Substitutions in a minibinder against a YlxP-like protein

The target was a YlxP-like protein from Acidobacteriaceae.

Target sequence: MPIATLTLELAIEHAQSLKDRRQVVRSLKDKLRHGFNISVAELDEAVVWNRATLGIAAISGSPAYLAGQLREVEEAARRLAAGLGAEIVDSFLESDVVLDALDAEPDAQTE

Starting binder: MSLEERAREILRELLVEAGEFDPEEAERFVREGLPLMSDEQTLYQLRRAPFEARRAYSQQGRPPTADLLRKLAEGEALQAELVARIRARRAAQ

Backbone model:
Amino acid sequence: MPIATLTLELAIEHAQSLKDRRQVVRSLKDKLRHGFNISVAELDEAVVWNRATLGIAAISGSPAYLAGQLREVEEAARRLAAGLGAEIVDSFLESDVVLDALDAEPDAQTE
Amino acid sequence: MSLEERAREILRELLVEAGEFDPEEAERFVREGLPLMSDEQTLYQLRRAPFEARRAYSQQGRPPTADLLRKLAEGEALQAELVARIRARRAAQ
């Protein structure tokens, strides 16, 4: 049963409180769940209120579909975060198909 | 140094920076665990450890040090070399 995960690191530089952070994180999680058939959870034990970690999981019978879906989720998360005044500053996609996608990245240098 | 030796050195350092192992645990992992892994499993560790190290700094409110950035750059080069090895092996099969 293929399962893939995506971990996102958020910077919420405008946040001045845990309340500000909570509003951004909850909104982003809700929007992602609405737009995609995924599970989303907050993973961090954050010491600072201007950072957050989201974990995302998806399951499918197709590994290639999973990698594509989670890349779409990441792209959406970047746009949604920007609309909330936040930024995705790091990400990690875990899947066997991700290795194949990394094999394809050499073409990105031929602009 | 061999790709394996370079992977051991990078992972030992990054897994400690990530907070996953203390130095003794990291040394045991790279000496005893890593040699049992396939190239694909090693690549997974080389992709994961840098991310977790960056995350540990971020979650503590600490900017990456120059030393961490150098280790990350070395790790990226090693990832590219390992990907090339895997591609060559698969093409030969």

All structures and effects were computed rather than measured, each effect coming from a comparison of predicted interfaces.

1. With Arg55Ser engineered into the binder, the target was predicted to find it a far looser partner. Arg55, on the binder's third helix, had lain against target Glu9 and formed a salt bridge with it. Serine offered neither the reach nor the charge, and the variant could not be placed reliably on the target.

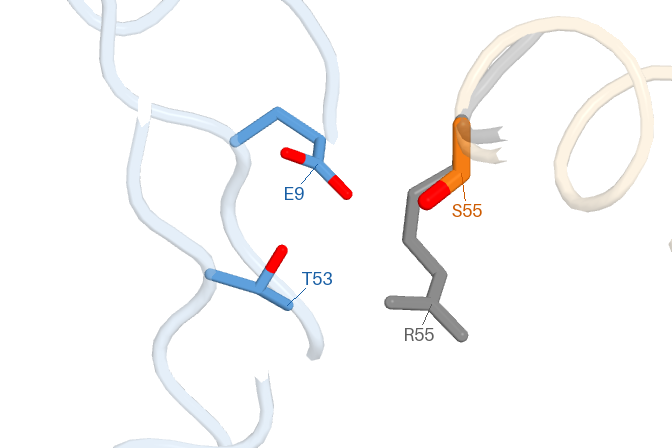
Arg55Ser overlaid on the parent pose near target Glu9 and Thr53, with the old side chain gray, the new one orange and target residues blue. The close-ups each come from a single predicted structure, whose polar contacts are dashed; the text counts only contacts that most of the models share.

2. When Arg55Ile was introduced, predicted binding weakened sharply. Isoleucine supplied hydrocarbon bulk but could not pair with the carboxylate of target Glu9, and again no dependable complex emerged. Nonpolar packing alone seemed insufficient here, and the starting binder remained the parent sequence.

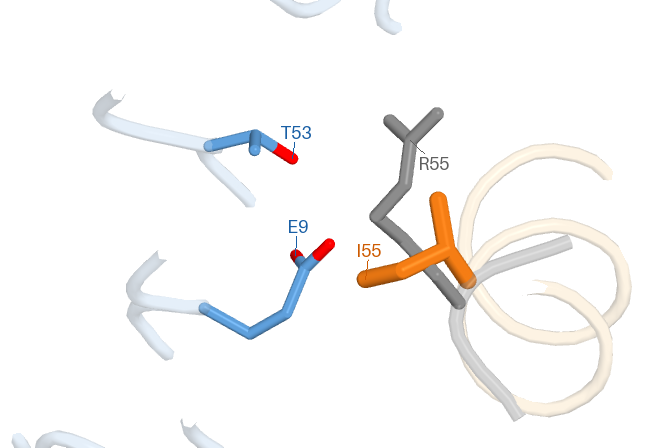
Arg55Ile overlaid on the parent pose near target Glu9 and Thr53.

3. The Gly61Asn variant was predicted to bind more strongly than the parent sequence. Gly61, in the loop after the third helix, had only grazed target Val48, whereas the new amide hydrogen-bonded to target Asn50 and Arg51. Binder Ser58 and Gln59 also settled against target Glu9, and Ser58 gained a backbone hydrogen bond to Arg51, although binder Leu43 slipped off target Leu99. The added polar contacts probably secured this end of the helix, and Asn61 was carried forward.

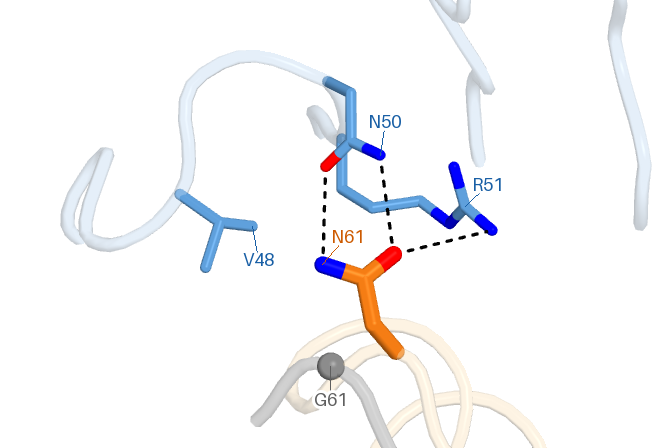
Gly61Asn with target Val48, Asn50 and Arg51.

4. Arg54Lys loosened the binder's modelled hold on the target. Both side chains formed a salt bridge from the third helix to target Asp90, so the contacts did not explain the difference. Arginine's flat guanidinium group can meet a carboxylate with two hydrogen bonds, which may have suited this site better. Arg54 stayed.

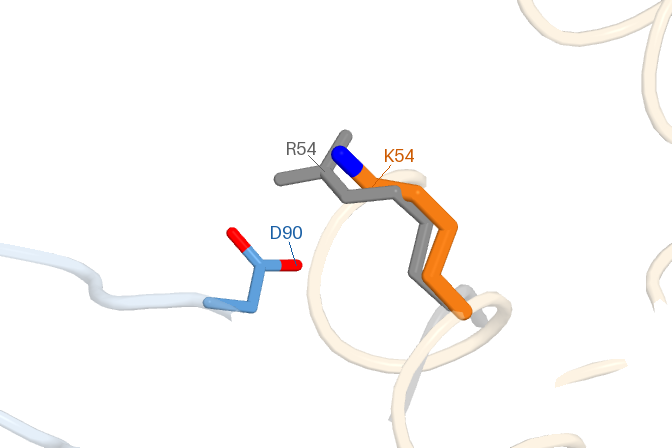
Arg54Lys with target Asp90.

5. The predicted affinity conferred by Arg55Gln trailed far behind that of the parent sequence. In the current parent, Arg55 rested against target Glu9 and Thr53 and hydrogen-bonded to the threonine. Glutamine could also donate hydrogen bonds, but it was shorter and neutral, and the variant's position on the target was uncertain. All three replacements so far suggested a need for length, positive charge or both.

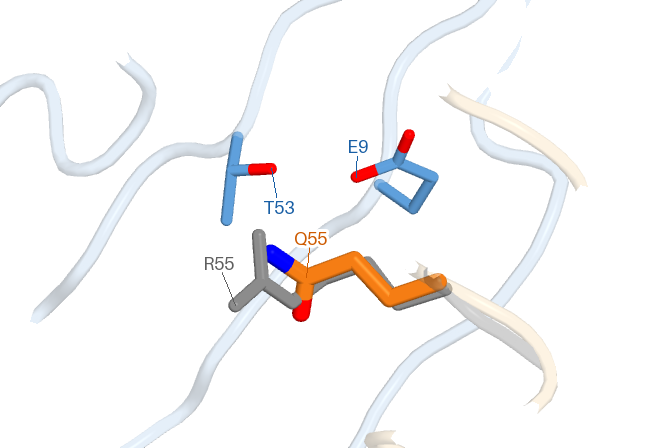
Arg55Gln overlaid on the parent pose near target Glu9 and Thr53.

6. With Phe51Met, computed binding fell steeply. From the middle of the third helix, Phe51 had covered Thr7, Asp90, Ser91 and Phe92 on the target's strands. Methionine preserved the hydrophobic character but yielded no trustworthy binding arrangement. A flexible chain was probably a poor substitute for a broad, rigid ring on this surface.

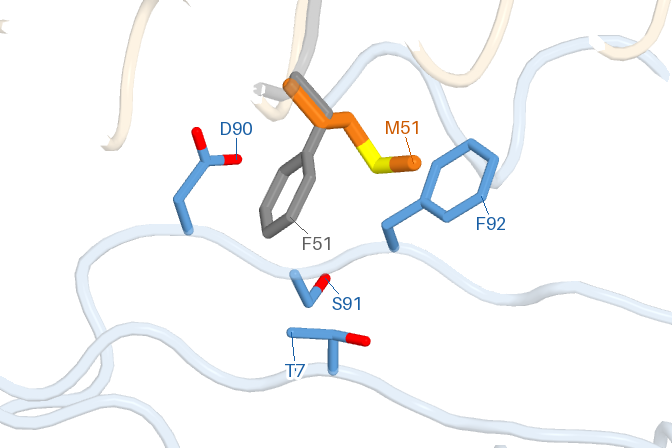
Phe51Met overlaid on the parent pose near target Thr7, Asp90, Ser91 and Phe92.

7. Leu43Arg and Arg47Lys together made the binder a far looser partner in the prediction. Both lay in the third helix. Leu43 had merely brushed target Leu102, and its replacement formed a salt bridge with target Asp103. Arg47 had lain against target Phe92, Val98 and Leu102, of which lysine kept only Phe92. The lost packing may have outweighed the new ion pair, but neither substitution was tested alone. Both were discarded.

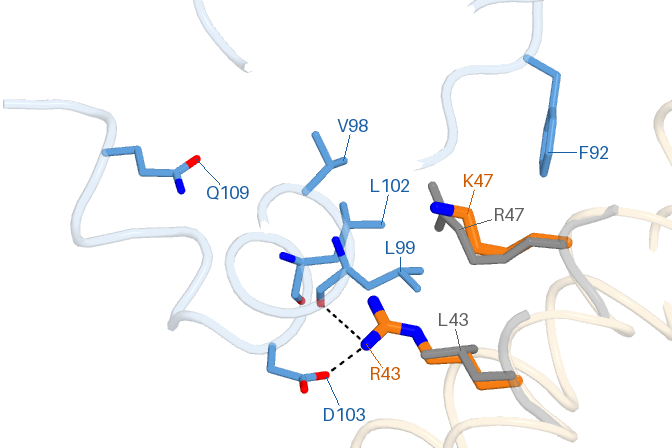
Leu43Arg and Arg47Lys with target Phe92, Val98, Leu102 and Asp103 among the surrounding residues.

8. On introduction of Thr65Asp, predicted binding improved. Neither residue at this binder loop position made lasting contact with the target, so the contacts offered no explanation. Aspartate can cap the start of a helix and might have steadied the fourth one, though this was conjecture. Asp65 joined Asn61 in the parent sequence.

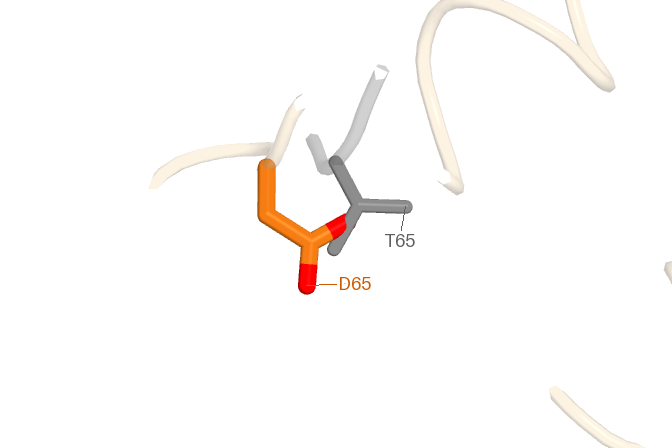
Thr65Asp, with no target residue near enough to be drawn.

9. The variant carrying Ser58Lys and Arg87Lys was expected to bind much more weakly than the parent sequence. Ser58 had fitted against target Glu9 and hydrogen-bonded to both Glu9 and Arg51, while Arg87, on the fourth helix, had no persistent target contact. The modelled complex became unreliable. A long cation beside target Arg51 could have caused crowding or repulsion, but the two substitutions were not separated.

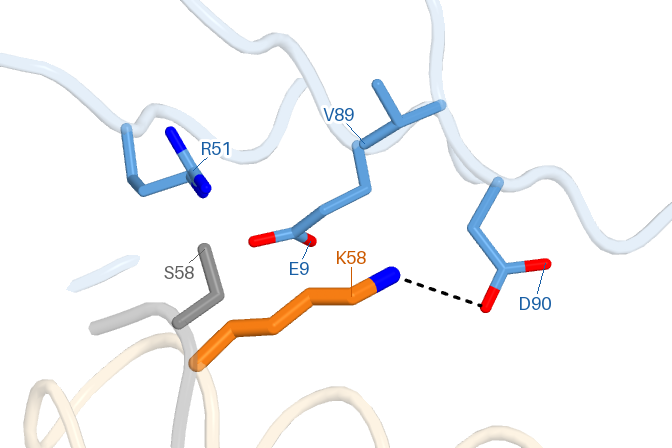
Ser58Lys with target Glu9, Arg51, Val89 and Asp90.

10. Asn61Gly left the predicted hold on the target much looser. Restoring glycine removed the hydrogen bond to target Asn50, leaving only a glancing contact with Val48. Binder Ser58 also lost its backbone hydrogen bond to target Arg51, and Gln59 its packing against Glu9. This reversal supported the inference from round 3 that the asparagine organized neighboring contacts besides making its own. Asn61 was retained.

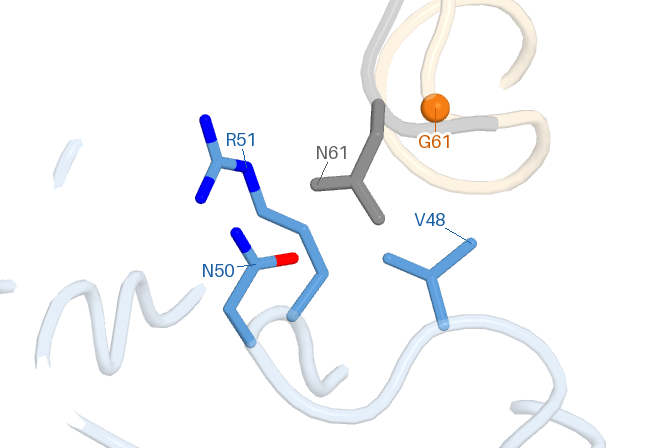
Asn61Gly with target Val48, Asn50 and Arg51.

11. The computed affinity conferred by Gly33Arg and Tyr44Arg exceeded that of the parent sequence. Position 33, on the second helix, had no stable target contact before or after. On the third helix, Tyr44 had rested on target Phe92 and Glu94, hydrogen-bonding to the latter. Arg44 instead lay along Glu94 and Leu99 and formed salt bridges with Glu94 and Asp96. Elsewhere, binder Ile86 gained packing against target Leu102, while Gln59 lost its packing against Glu9. Matching a cation to this acidic patch was a plausible cause of the gain, though neither substitution was isolated. Both were carried forward.

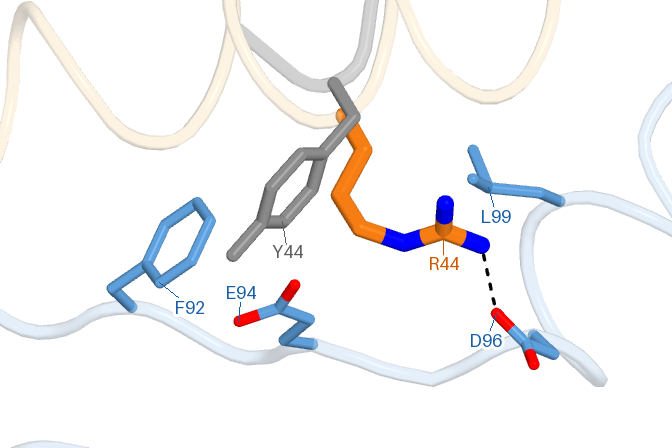
Tyr44Arg with target Phe92, Glu94, Asp96 and Leu99.

12. When Arg55Gln was tried in the new parent sequence, predicted binding dropped heavily. Arg55 had still been lying against target Glu9 and Thr53, with its hydrogen bond to Thr53, and the glutamine variant again had no credible placement. The substitutions adopted since round 5 had apparently not relieved the dependence on this arginine.

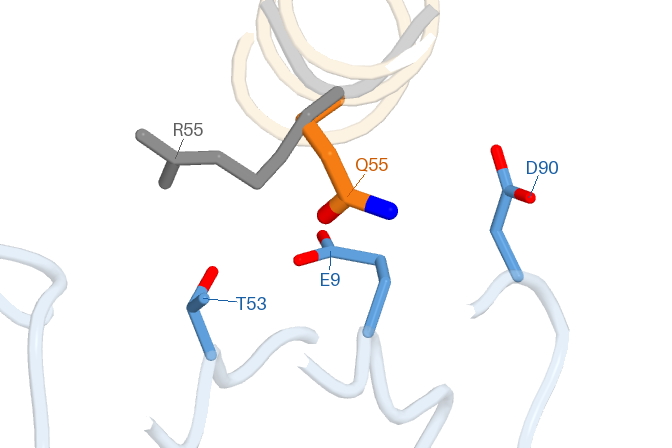
Arg55Gln overlaid on the parent pose near target Glu9, Thr53 and Asp90.

13. With Arg87Val engineered into the binder, the target was expected to find it an essentially unchanged partner. In this parent, Arg87 hydrogen-bonded to the backbone of target Leu102. Valine instead nestled against Leu102 and Asp103, and binder Gln59 regained its packing on target Glu9. The exchange of a polar contact for nonpolar ones appeared roughly even, and the parent sequence kept Arg87.

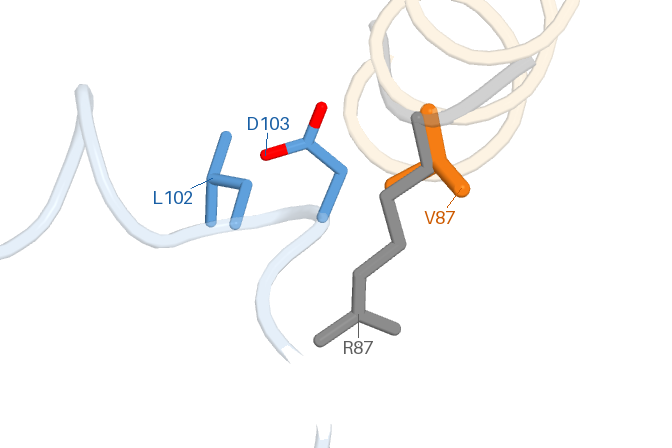
Arg87Val with target Leu102 and Asp103.

14. When Phe51Val and Ile86Arg were introduced together, modelled binding weakened greatly. The first removed the ring that covered target Thr7, Asp90, Ser91 and Phe92. The second put a charge on the fourth helix where isoleucine had touched target Leu102. No convincing complex was obtained, and either loss of nonpolar contact could have contributed.

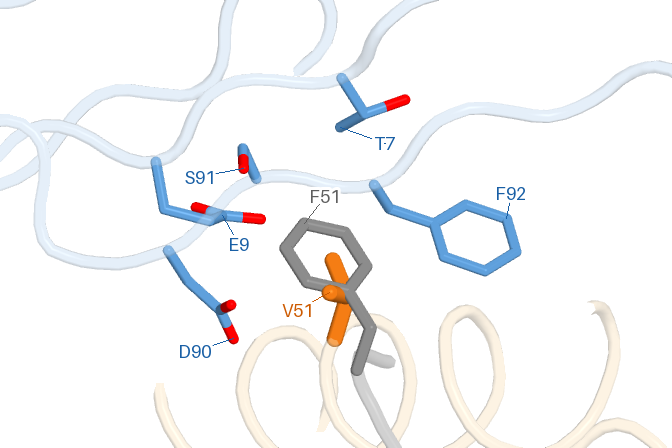
Phe51Val with target Thr7, Glu9, Asp90, Ser91 and Phe92.

15. The variant with Phe51Val alone was predicted to bind far more weakly than the parent sequence, and its placement was likewise doubtful. Valine was probably too small to span the surface from target Thr7 to Phe92, and its branched side chain is also less favorable in a helix. This substitution was thus sufficient for a loss like that in round 14, leaving the effect of Ile86Arg unknown.

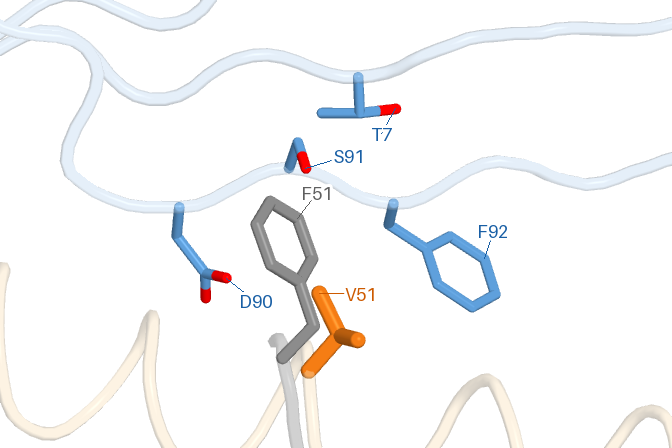
Phe51Val with target Thr7, Asp90, Ser91 and Phe92.

16. Glu40Ile and Arg47His together loosened the computed hold on the target. On the third helix, Glu40 had skimmed target Leu99, and isoleucine made only marginal contact with Leu99 and Leu102. His47 stayed on target Phe92 but lacked arginine's hydrogen bond to the Leu93 backbone. Binder Arg44 lost its salt bridge to target Glu94 as binder Arg48 gained one, Arg90 lost its hydrogen bond to the target's Leu99 backbone, and Gln59 regained packing on Glu9. Histidine's shorter reach may have mattered, but the effect could not be assigned to either substitution. Neither was kept.

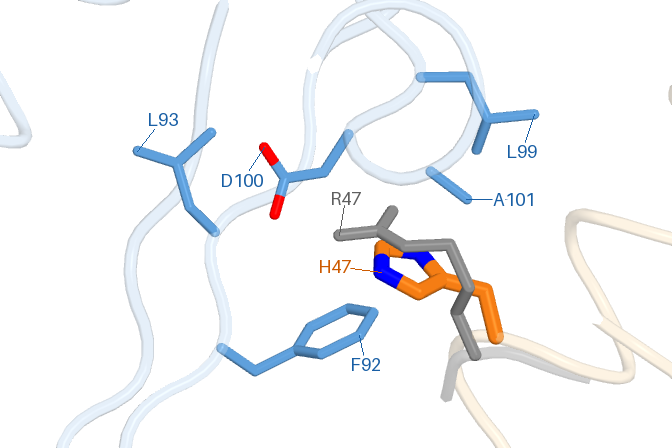
Arg47His with target Phe92, Leu93 and Leu99 among the surrounding residues.

17. The predicted affinity conferred by Phe51His and Gln79Tyr fell far short of that of the parent sequence. Gln79, on the fourth helix, had made no sustained target contact, whereas Phe51 had anchored the third helix on the target's strands. The variant could not be positioned with confidence. Histidine's smaller, more polar ring was the likelier cause, given the other results at position 51, although a contribution from Tyr79 was not excluded.

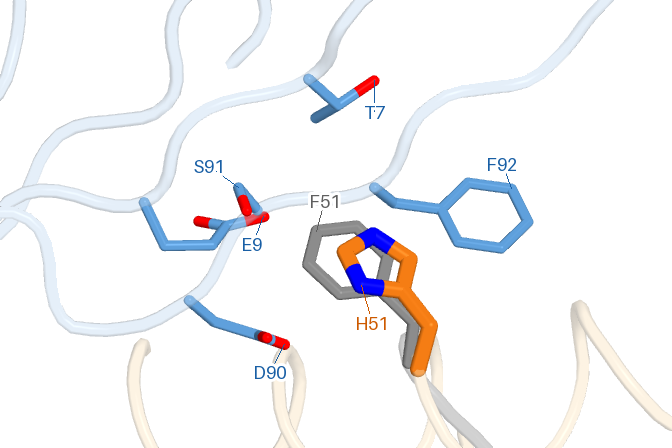
Phe51His with target Thr7, Glu9, Asp90, Ser91 and Phe92.

The best design overall came from round 11 and carried Gly33Arg, Tyr44Arg, Gly61Asn and Thr65Asp. Its interface was modelled with confidence, and it was predicted to bind far more strongly than the starting binder.

Final binder: MSLEERAREILRELLVEAGEFDPEEAERFVRERLPLMSDEQTLRQLRRAPFEARRAYSQQNRPPDADLLRKLAEGEALQAELVARIRARRAAQ

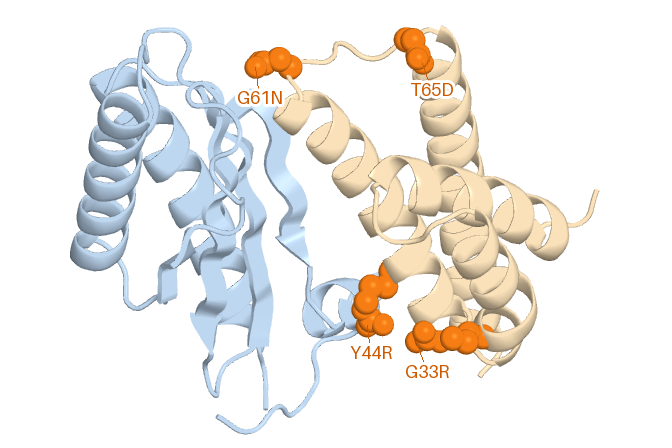
The final complex, with the target pale blue, the binder pale orange and the side chains that differ from the start as orange spheres.

The predictions favored a helix laid across the target's strands, with two anchors that tolerated none of the replacements tried. Binder Phe51 supplied a large nonpolar ring over target Thr7 and Asp90 to Phe92, and binder Arg55 a long cation beside target Glu9 and Thr53. Arginine was also preferred to lysine at binder position 54, opposite target Asp90.

At one end of this helix, the models favored an amide at binder position 61 for target Asn50. At the other, they favored arginine at 44 for target Glu94 and Asp96, though only in company with Arg33. Paired substitutions tentatively supported keeping a small hydrogen-bonding side chain at 58 and arginine at 47. Aspartate at 65 helped without an evident contact, while 87 accepted arginine or valine. The predictions argued most firmly against replacing the ring at 51, shortening and neutralizing 55, or returning 61 to glycine.